The target is peptide deformylase from an Acidobacteriota bacterium.

Target sequence: MAILKVARLGHPALRHKASDVEVKDIKAGKFQPLIDDMIETMHAYEGVGLAGPQVHLPLRIFVFEVEERVAKRRGIPQLGAGVFFNAVYEPDGDETITDWEGCLSVPFLGGEVPRYKRIKLRGVDHEGKGASIEVDSFTARIFQHEVDHTDGRVYLDRMPDLTTLGYTIVL

Starting minibinder: GVTEVRLQRKGGTGIAEVGFFKESGEPYPDLIIDVDASQSPEKQKALFRKAKRIVRKLIKELPQKEADLRMFIRVLDDEIAAL

Predicted complex (target, then binder):
Amino acid sequence: MAILKVARLGHPALRHKASDVEVKDIKAGKFQPLIDDMIETMHAYEGVGLAGPQVHLPLRIFVFEVEERVAKRRGIPQLGAGVFFNAVYEPDGDETITDWEGCLSVPFLGGEVPRYKRIKLRGVDHEGKGASIEVDSFTARIFQHEVDHTDGRVYLDRMPDLTTLGYTIVL
Amino acid sequence: GVTEVRLQRKGGTGIAEVGFFKESGEPYPDLIIDVDASQSPEKQKALFRKAKRIVRKLIKELPQKEADLRMFIRVLDDEIAAL
């Protein structure tokens, strides 16, 4: 397993709309080494999500994890490390939550980003099976953030008020 | 211990907040420093200087992170200089 290079803001890899992955290739296990490397990279950078464009791959893939510690502190369900391919989401209602977001591709910065409180996410799992999940709160924020990456968007694109940008140092 | 330090501008409030965060993402509540634009410049400077003292203490506790933490001190110095 390897730590992948993470693209930083300004790199064109973050701005291209990623391509769907062929389900037959997922079923054949073609992407398992990539999934493993992306999860290891996410862990090494202490992230809760990582998308294909962030690792210079123009593919609709993202990995995620909501560890027990994070889940308990935020009052949300735990999600073990996982992957979605070809994911899209629809809001479930119009309610939004504005909260602080950072990004592995935008070091030293964060800002206030409104996201839908509740979404339904649909995609393809690591076995090539169709999957959907209804999520809310922080988990919904993670998934919206990651799907945006696969559409060539970063959280800065979603900020209605850029004066909320601030500095952060991760220790 | 502290795993993140933020200077965060609270939209619509006139508050710049310096926060010190746990690994979980929750702040240490007794280390939140809210600098309100409606306060006198002297009060605002004093609050940013308080935040700098906490950061300097973190340097002593986390010497391997000194370069990053001194960069954050320079950000706070810029806030003070603007007042």
């Amino acid at each position: 397993m390897a730590i992948l290079k993470v693209a930083r803001l300004g790199h064109p890899a973050l701005r291209h709309k990623a391509s769907d992955v062929e389900v037959k290739d997922i079923k054949a296990g073609k992407f398992q080494p990539l999934i493993d490397d992306m999860i290891e990279t996410m862990h090494a950078y202490e992230g809760v999500g990582l998308a294909g464009p962030q690792v210079h791959l123009p593919l609709r893939i993202f990995v995620f994890e909501v560890e027990e510690r994070v889940a308990k502190r935020r009052g949300i369900p735990q999600l073990g490390a996982g992957v979605f391919f070809n994911a899209v989401y629809e809001p479930d209602g119009d309610e939004t939550i504005t909260d602080w977001e950072g990004c592995l591709s935008v070091p030293f910065l964060g800002g206030e980003v409104p996201r839908y409180k509740r979404i339904k996410l649909r995609g393809v799992d690591h076995e090539g099976k169709g999957a959907s999940i209804e999520v809310d709160s922080f988990t919904a924020r993670i998934f919206q953030h990651e799907v945006d990456h696969t559409d060539g968007r970063v959280y800065l694109d979603r900020m209605p008020d850029l004066t909320t940008l601030g500095y952060t140092i991760v220790l | 211990g502290v795993t993140e330090v933020r200077l965060q501008r609270k939209g619509g409030t006139g508050i710049a907040e310096v926060g010190f965060f746990k690994e979980s993402g929750e702040p240490y509540p007794d280390l939140i420093i809210d600098v309100d634009a409606s306060q006198s410049p002297e009060k605002q400077k004093a609050l940013f200087r308080k935040a700098k003292r906490i950061v300097r203490k973190l340097i002593k506790e986390l010497p391997q992170k000194e370069a990053d933490l001194r960069m954050f001190i320079r950000v706070l110095d810029d806030e003070i200089a603007a007042l």

All structures and effects here are computed rather than measured, with each outcome reflecting how a model rates the predicted interface.

## Mutant 1: E4L

E4L is predicted to weaken binding. Glu4, on the binder's first strand, hydrogen bonds to target Thr168 and rests against Val170. Leucine's side chain cannot make that bond, which may be why the model finds no reliable placement for the mutant.

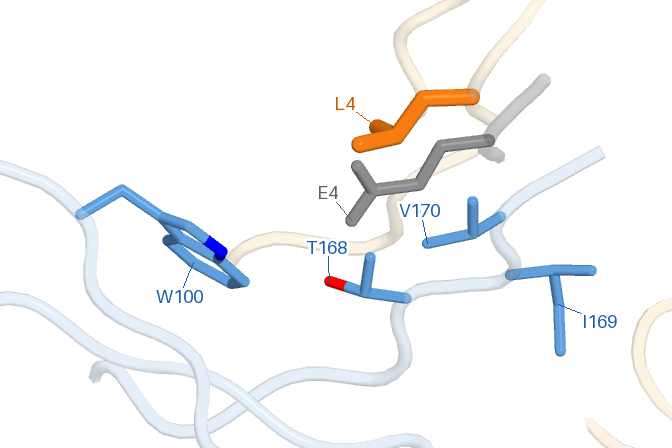
E4L near target Thr168 and Val170, with the old side chain in gray, the new one in orange and target residues in blue. The close-ups each come from a single predicted structure, whose polar contacts are dashed; the description keeps to bonds found in a majority of the models.

## Mutant 2: R6F+K22Q+K65R+M71V

Predicted binding is weaker with R6F+K22Q+K65R+M71V. Replacing binder Lys22 removes a positive charge near target Arg73, which looks helpful. But binder Arg6, Lys65 and Met71 touch target Trp100, Leu171 and Phe108, respectively, and all change at once. The resulting complex is too uncertain to reveal a culprit.

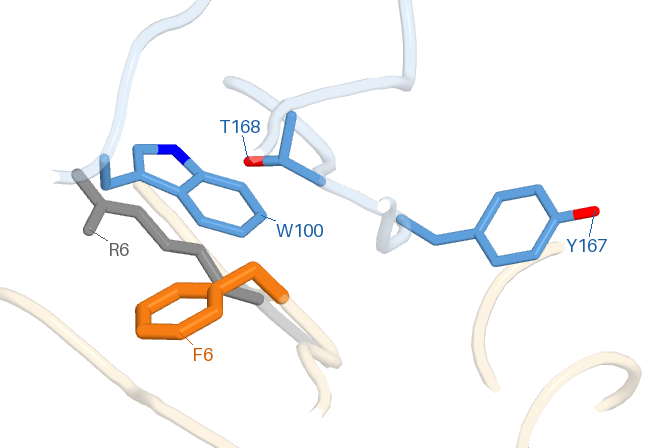
R6F overlaid on the earlier pose, beside target Trp100, Tyr167 and Thr168.

## Mutant 3: E4W+E23Y+G25W+K65M

Together, E4W+E23Y+G25W+K65M are predicted to weaken binding. They remove the side chains that hydrogen bond to target Thr168 and the Leu171 backbone, along with binder Glu23's salt bridge to target Arg69. A flexible loop glycine also becomes bulky. Any of these could explain why the mutant has no convincing fit.

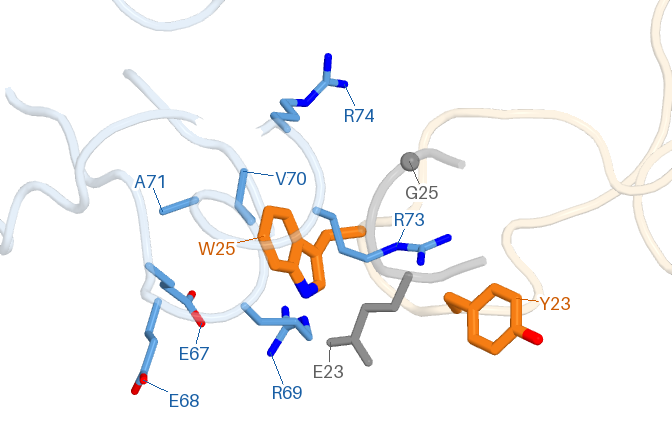
G25W and E23Y overlaid on the earlier pose, near target Arg69, Arg73 and Arg74.

## Mutant 4: T3A+Q8N+K10R+Q64H

T3A+Q8N+K10R+Q64H gives weaker predicted binding. Binder Thr3 bonds to target Leu171 through its backbone, as alanine also could, while binder Lys10 and Gln64 make little or no contact. Shortening Gln8 might cost its packing against target Trp100, but the mutant's placement is too doubtful to tell.

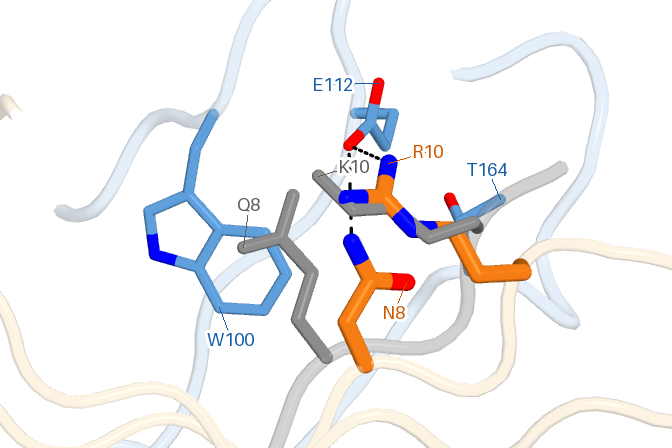
Q8N and K10R with target Trp100, Glu112 and Thr164.

## Mutant 5: V5N

With V5N, predicted binding is weaker. Binder Val5 uses its backbone to hydrogen bond with target Thr168 and Ile169, and the mutant has no settled position. Branched valine favors an extended strand much more than asparagine does, so the side chain may matter by holding the backbone in shape.

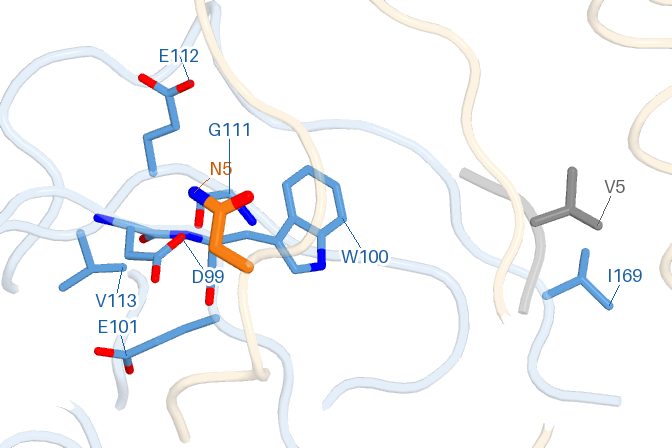
V5N overlaid on the earlier pose, with target Trp100, Glu112 and Ile169.

## Mutant 6: L7K

L7K is predicted to weaken binding. Binder Leu7 continues the strand pairing through a backbone hydrogen bond to target Tyr167. The model cannot dock the lysine version with confidence, perhaps because a charge is poorly accommodated where a hydrophobic side chain sat.

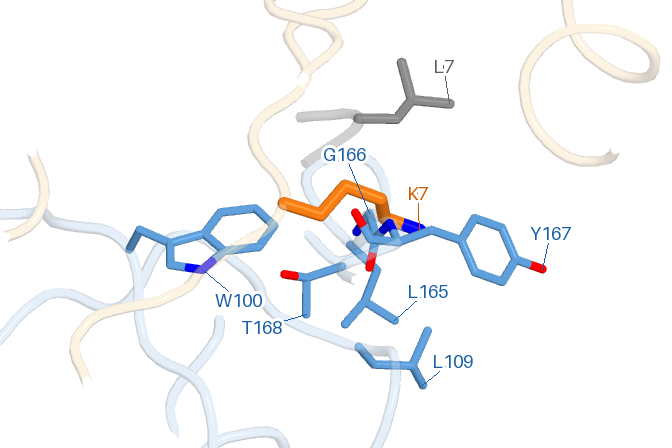
L7K overlaid on the earlier pose, near target Leu165, Gly166 and Tyr167.

## Mutant 7: Q8L

Predicted binding weakens with Q8L. Binder Gln8 lies against target Trp100, and leucine might seem a good partner for that ring. Yet no dependable complex emerges, suggesting that this strand position needs a particular shape or polarity. The starting design remains the running best.

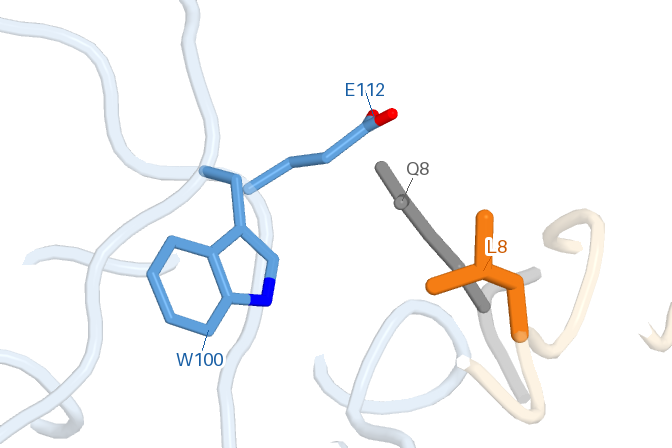
Q8L beside target Trp100 and Glu112.

## Mutant 8: Y28K

Y28K is predicted to strengthen binding greatly. Neither tyrosine nor lysine at this binder loop position makes steady contact with the target. Nearby, however, binder Glu23 gains packing against target Arg73, and the backbone of binder Gly25 gains a hydrogen bond to target Arg74. The benefit seems indirect, possibly through how the loop settles. This mutant becomes the running best.

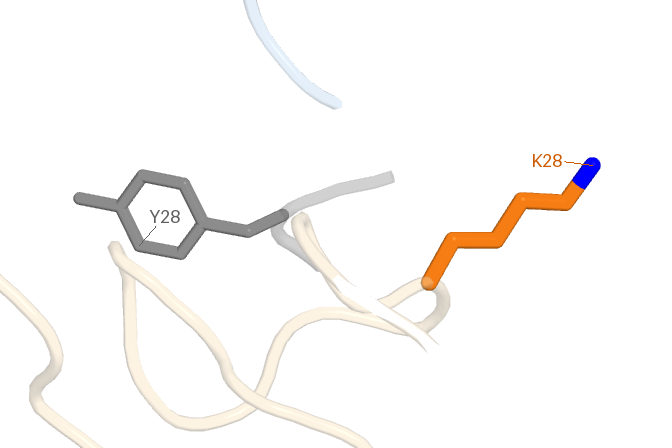
Y28K with the old binder overlaid on the new pose and no target residue close enough to draw.

## Mutant 9: D68E

Adding D68E makes predicted binding weaker. Binder Asp68, in the second helix, leans on target Ile169, and glutamate does the same with the same charge and one more methylene. The contacts do not explain the drop.

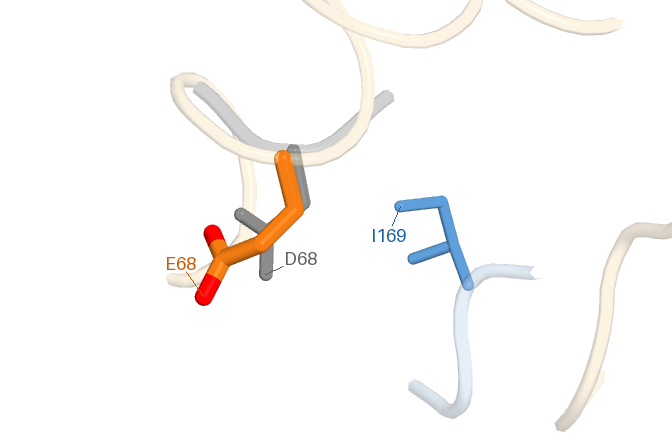
D68E beside target Ile169.

## Mutant 10: T3K+E4M+L7F+K65F

Predicted binding is far weaker with T3K+E4M+L7F+K65F. Three mutations fall on the binder strand that pairs with target Tyr167 through Leu171, and the fourth alters another contact with Leu171. The binding geometry becomes uncertain. As with E4L, the side-chain bond to target Thr168 is forfeited, though its share of the effect is unknown.

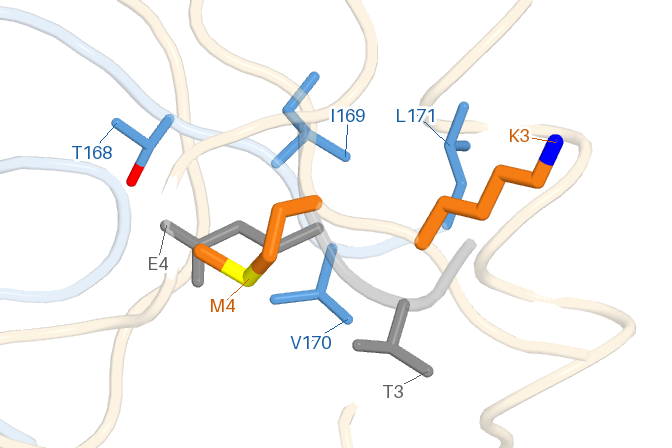
E4M and T3K along target Thr168, Ile169, Val170 and Leu171.

## Mutant 11: Q8H+E26D+L62Y+F72Y

Q8H+E26D+L62Y+F72Y is predicted to strengthen binding. Binder His8 keeps the contact with target Trp100 and adds a hydrogen bond to Glu112. Its polar ring can do both jobs, which leucine cannot.

Binder Asp26 retains a salt bridge to target Arg73, Tyr62 still meets target Leu171, and Tyr72 stays against target Tyr167 and Ile169. Elsewhere, binder Arg9 gains a hydrogen bond to the target's Leu165 backbone, while binder Pro27 and Asp68 pick up target Arg73 and Phe108, respectively. His8 is an appealing explanation, but it is never tested alone. All four mutations join Y28K in the running best.

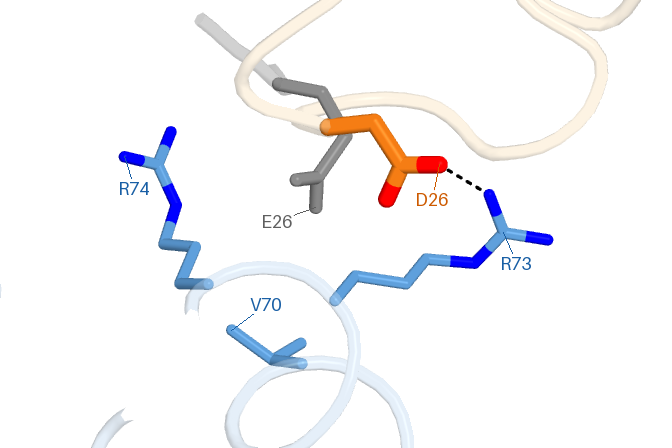
E26D with target Val70, Arg73 and Arg74.

## Mutant 12: T3Y+R9N+Y62Q+D68W

T3Y+R9N+Y62Q+D68W leaves predicted binding much weaker. Asparagine probably lacks the reach of binder Arg9 toward target Thr164 and Leu165, and tryptophan at binder position 68 may crowd target Phe108 and Ile169. The other two mutations alter partners of target Leu171. Without a trustworthy model of this complex, these remain possibilities.

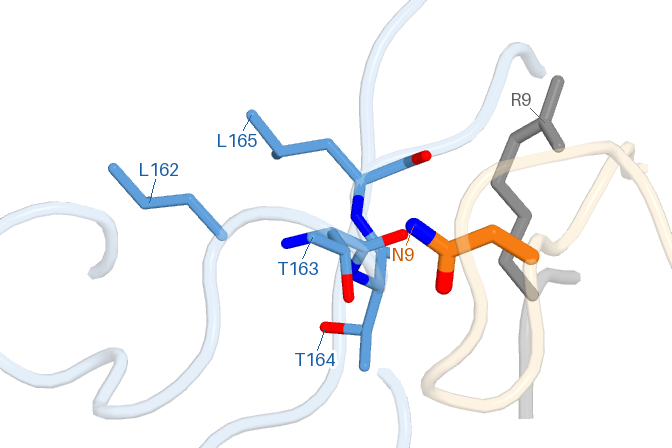
R9N overlaid on the earlier pose, near target Thr164 and Leu165.

## Mutant 13: V2F+V5W+K10R+D26Y

V2F+V5W+K10R+D26Y is predicted to weaken binding sharply. Binder Val2 and Lys10 only graze the target, so suspicion falls on the other sites. Tryptophan adds considerable bulk to the paired strand, and tyrosine cannot replace Asp26's salt bridge to target Arg73. Where this mutant would sit is unclear.

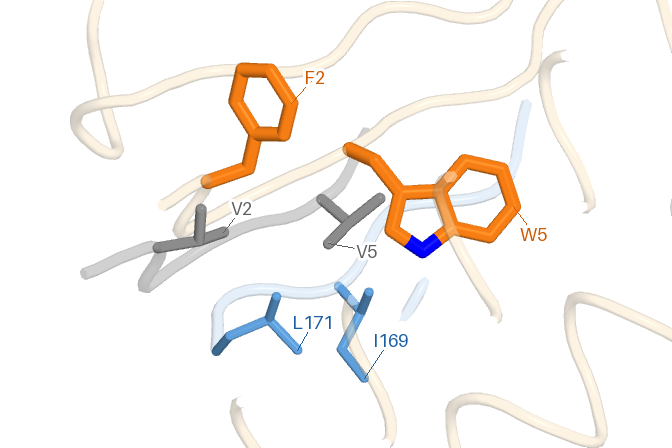
V5W and V2F with target Ile169 and Leu171.

## Mutant 14: R6P+P27D+Q64D+D68R

With R6P+P27D+Q64D+D68R, predicted binding is far weaker. Binder Arg6 lies against target Trp100 and Thr168, and proline, with its constrained backbone and missing amide hydrogen, could distort that strand. Binder Pro27's packing with target Arg73 and Arg74 is also at risk, as is Asp68's with target Phe108 and Ile169. No clear arrangement emerges to separate these effects.

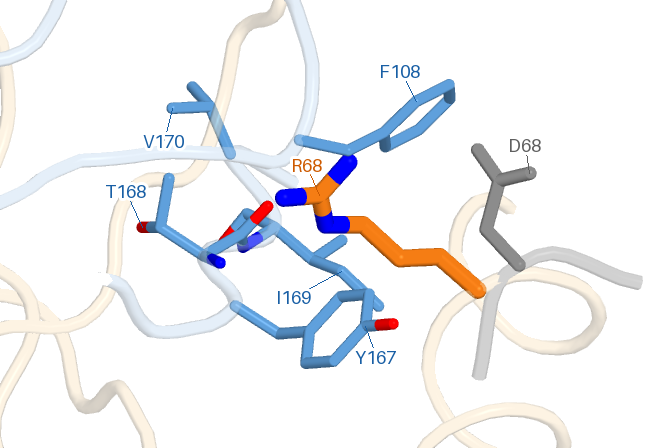
D68R overlaid on the earlier pose, near target Phe108, Tyr167 and Ile169.

## Mutant 15: A16V+V18I+D68E+Y72F

Predicted binding is stronger with A16V+V18I+D68E+Y72F. Positions 16 and 18, on the binder's second strand, make no steady target contact before or after, so their larger side chains may improve internal packing. Binder Glu68 keeps the contacts with target Phe108 and Ile169, and the restored Phe72 keeps those with target Tyr167 and Ile169. Binder His8 gains packing against target Glu112, while Arg6 loses touch with target Thr168.

D68E is unfavorable alone in mutant 9, so here its cost is either outweighed or changed by its surroundings. All four mutations are kept.

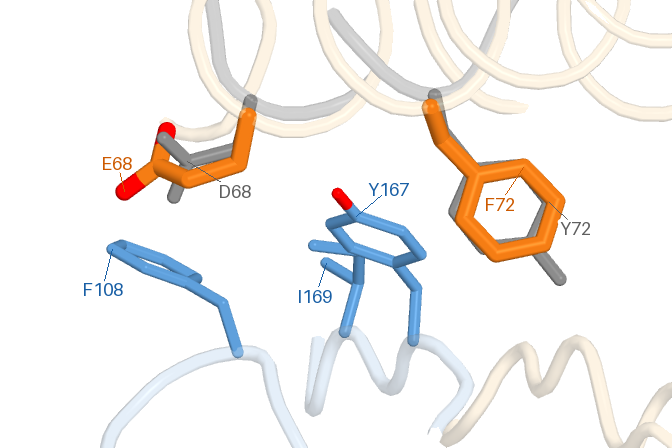
Y72F and D68E with target Phe108, Tyr167 and Ile169.

## What this target wants

Mutant 15 is the overall best, with far stronger predicted binding than the start. It carries Q8H+A16V+V18I+E26D+Y28K+L62Y+D68E.

Final sequence: GVTEVRLHRKGGTGIVEIGFFKESGDPKPDLIIDVDASQSPEKQKALFRKAKRIVRKLIKEYPQKEAELRMFIRVLDDEIAAL

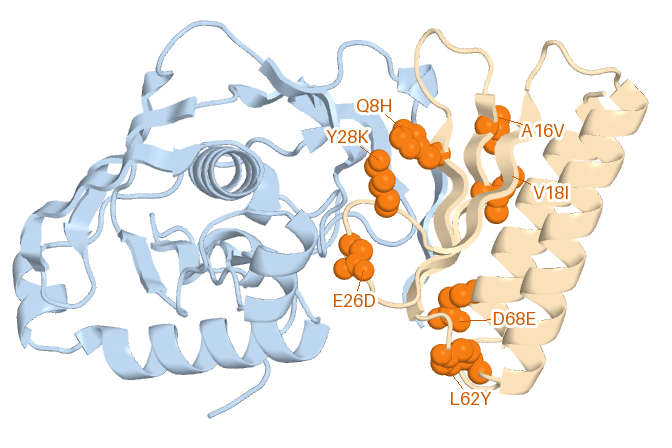
The final complex, with the target in pale blue, the binder in pale orange and side chains that differ from the start as orange spheres.

The predictions favor a binder strand whose Thr3, Val5 and Leu7 pair backbone to backbone with target Leu171, Ile169 and Tyr167. Along it, they favor hydrophobic residues at 5 and 7, a hydrogen-bonding Glu4 for target Thr168, and a polar residue at 8 that can reach both target Trp100 and Glu112. Binder Arg6 and Arg9 add packing against target Trp100 and Thr164.

The target's hydrophobic residues are covered mostly by nonpolar and aromatic side chains. Binder Leu58, Tyr62, Lys65 and Leu69 surround target Leu171, while binder Glu68, Met71, Phe72 and Val75 cover target Phe108, Tyr167 and Ile169. Either phenylalanine or tyrosine appears to fit at 72.

For target Arg69, Arg73 and Arg74, the favored partner is an acidic binder loop, with salt bridges from Glu23 and Asp26 and further contacts from Gly25 and Pro27. Neighboring Lys28 delivers a large predicted gain without steady contact of its own.

The predictions argue against asparagine at binder position 5, lysine at 7, and leucine at 4 or 8. Proline or bulky aromatics in the paired strand and loss of the loop's acids also look best avoided, though that evidence comes only from combined mutations.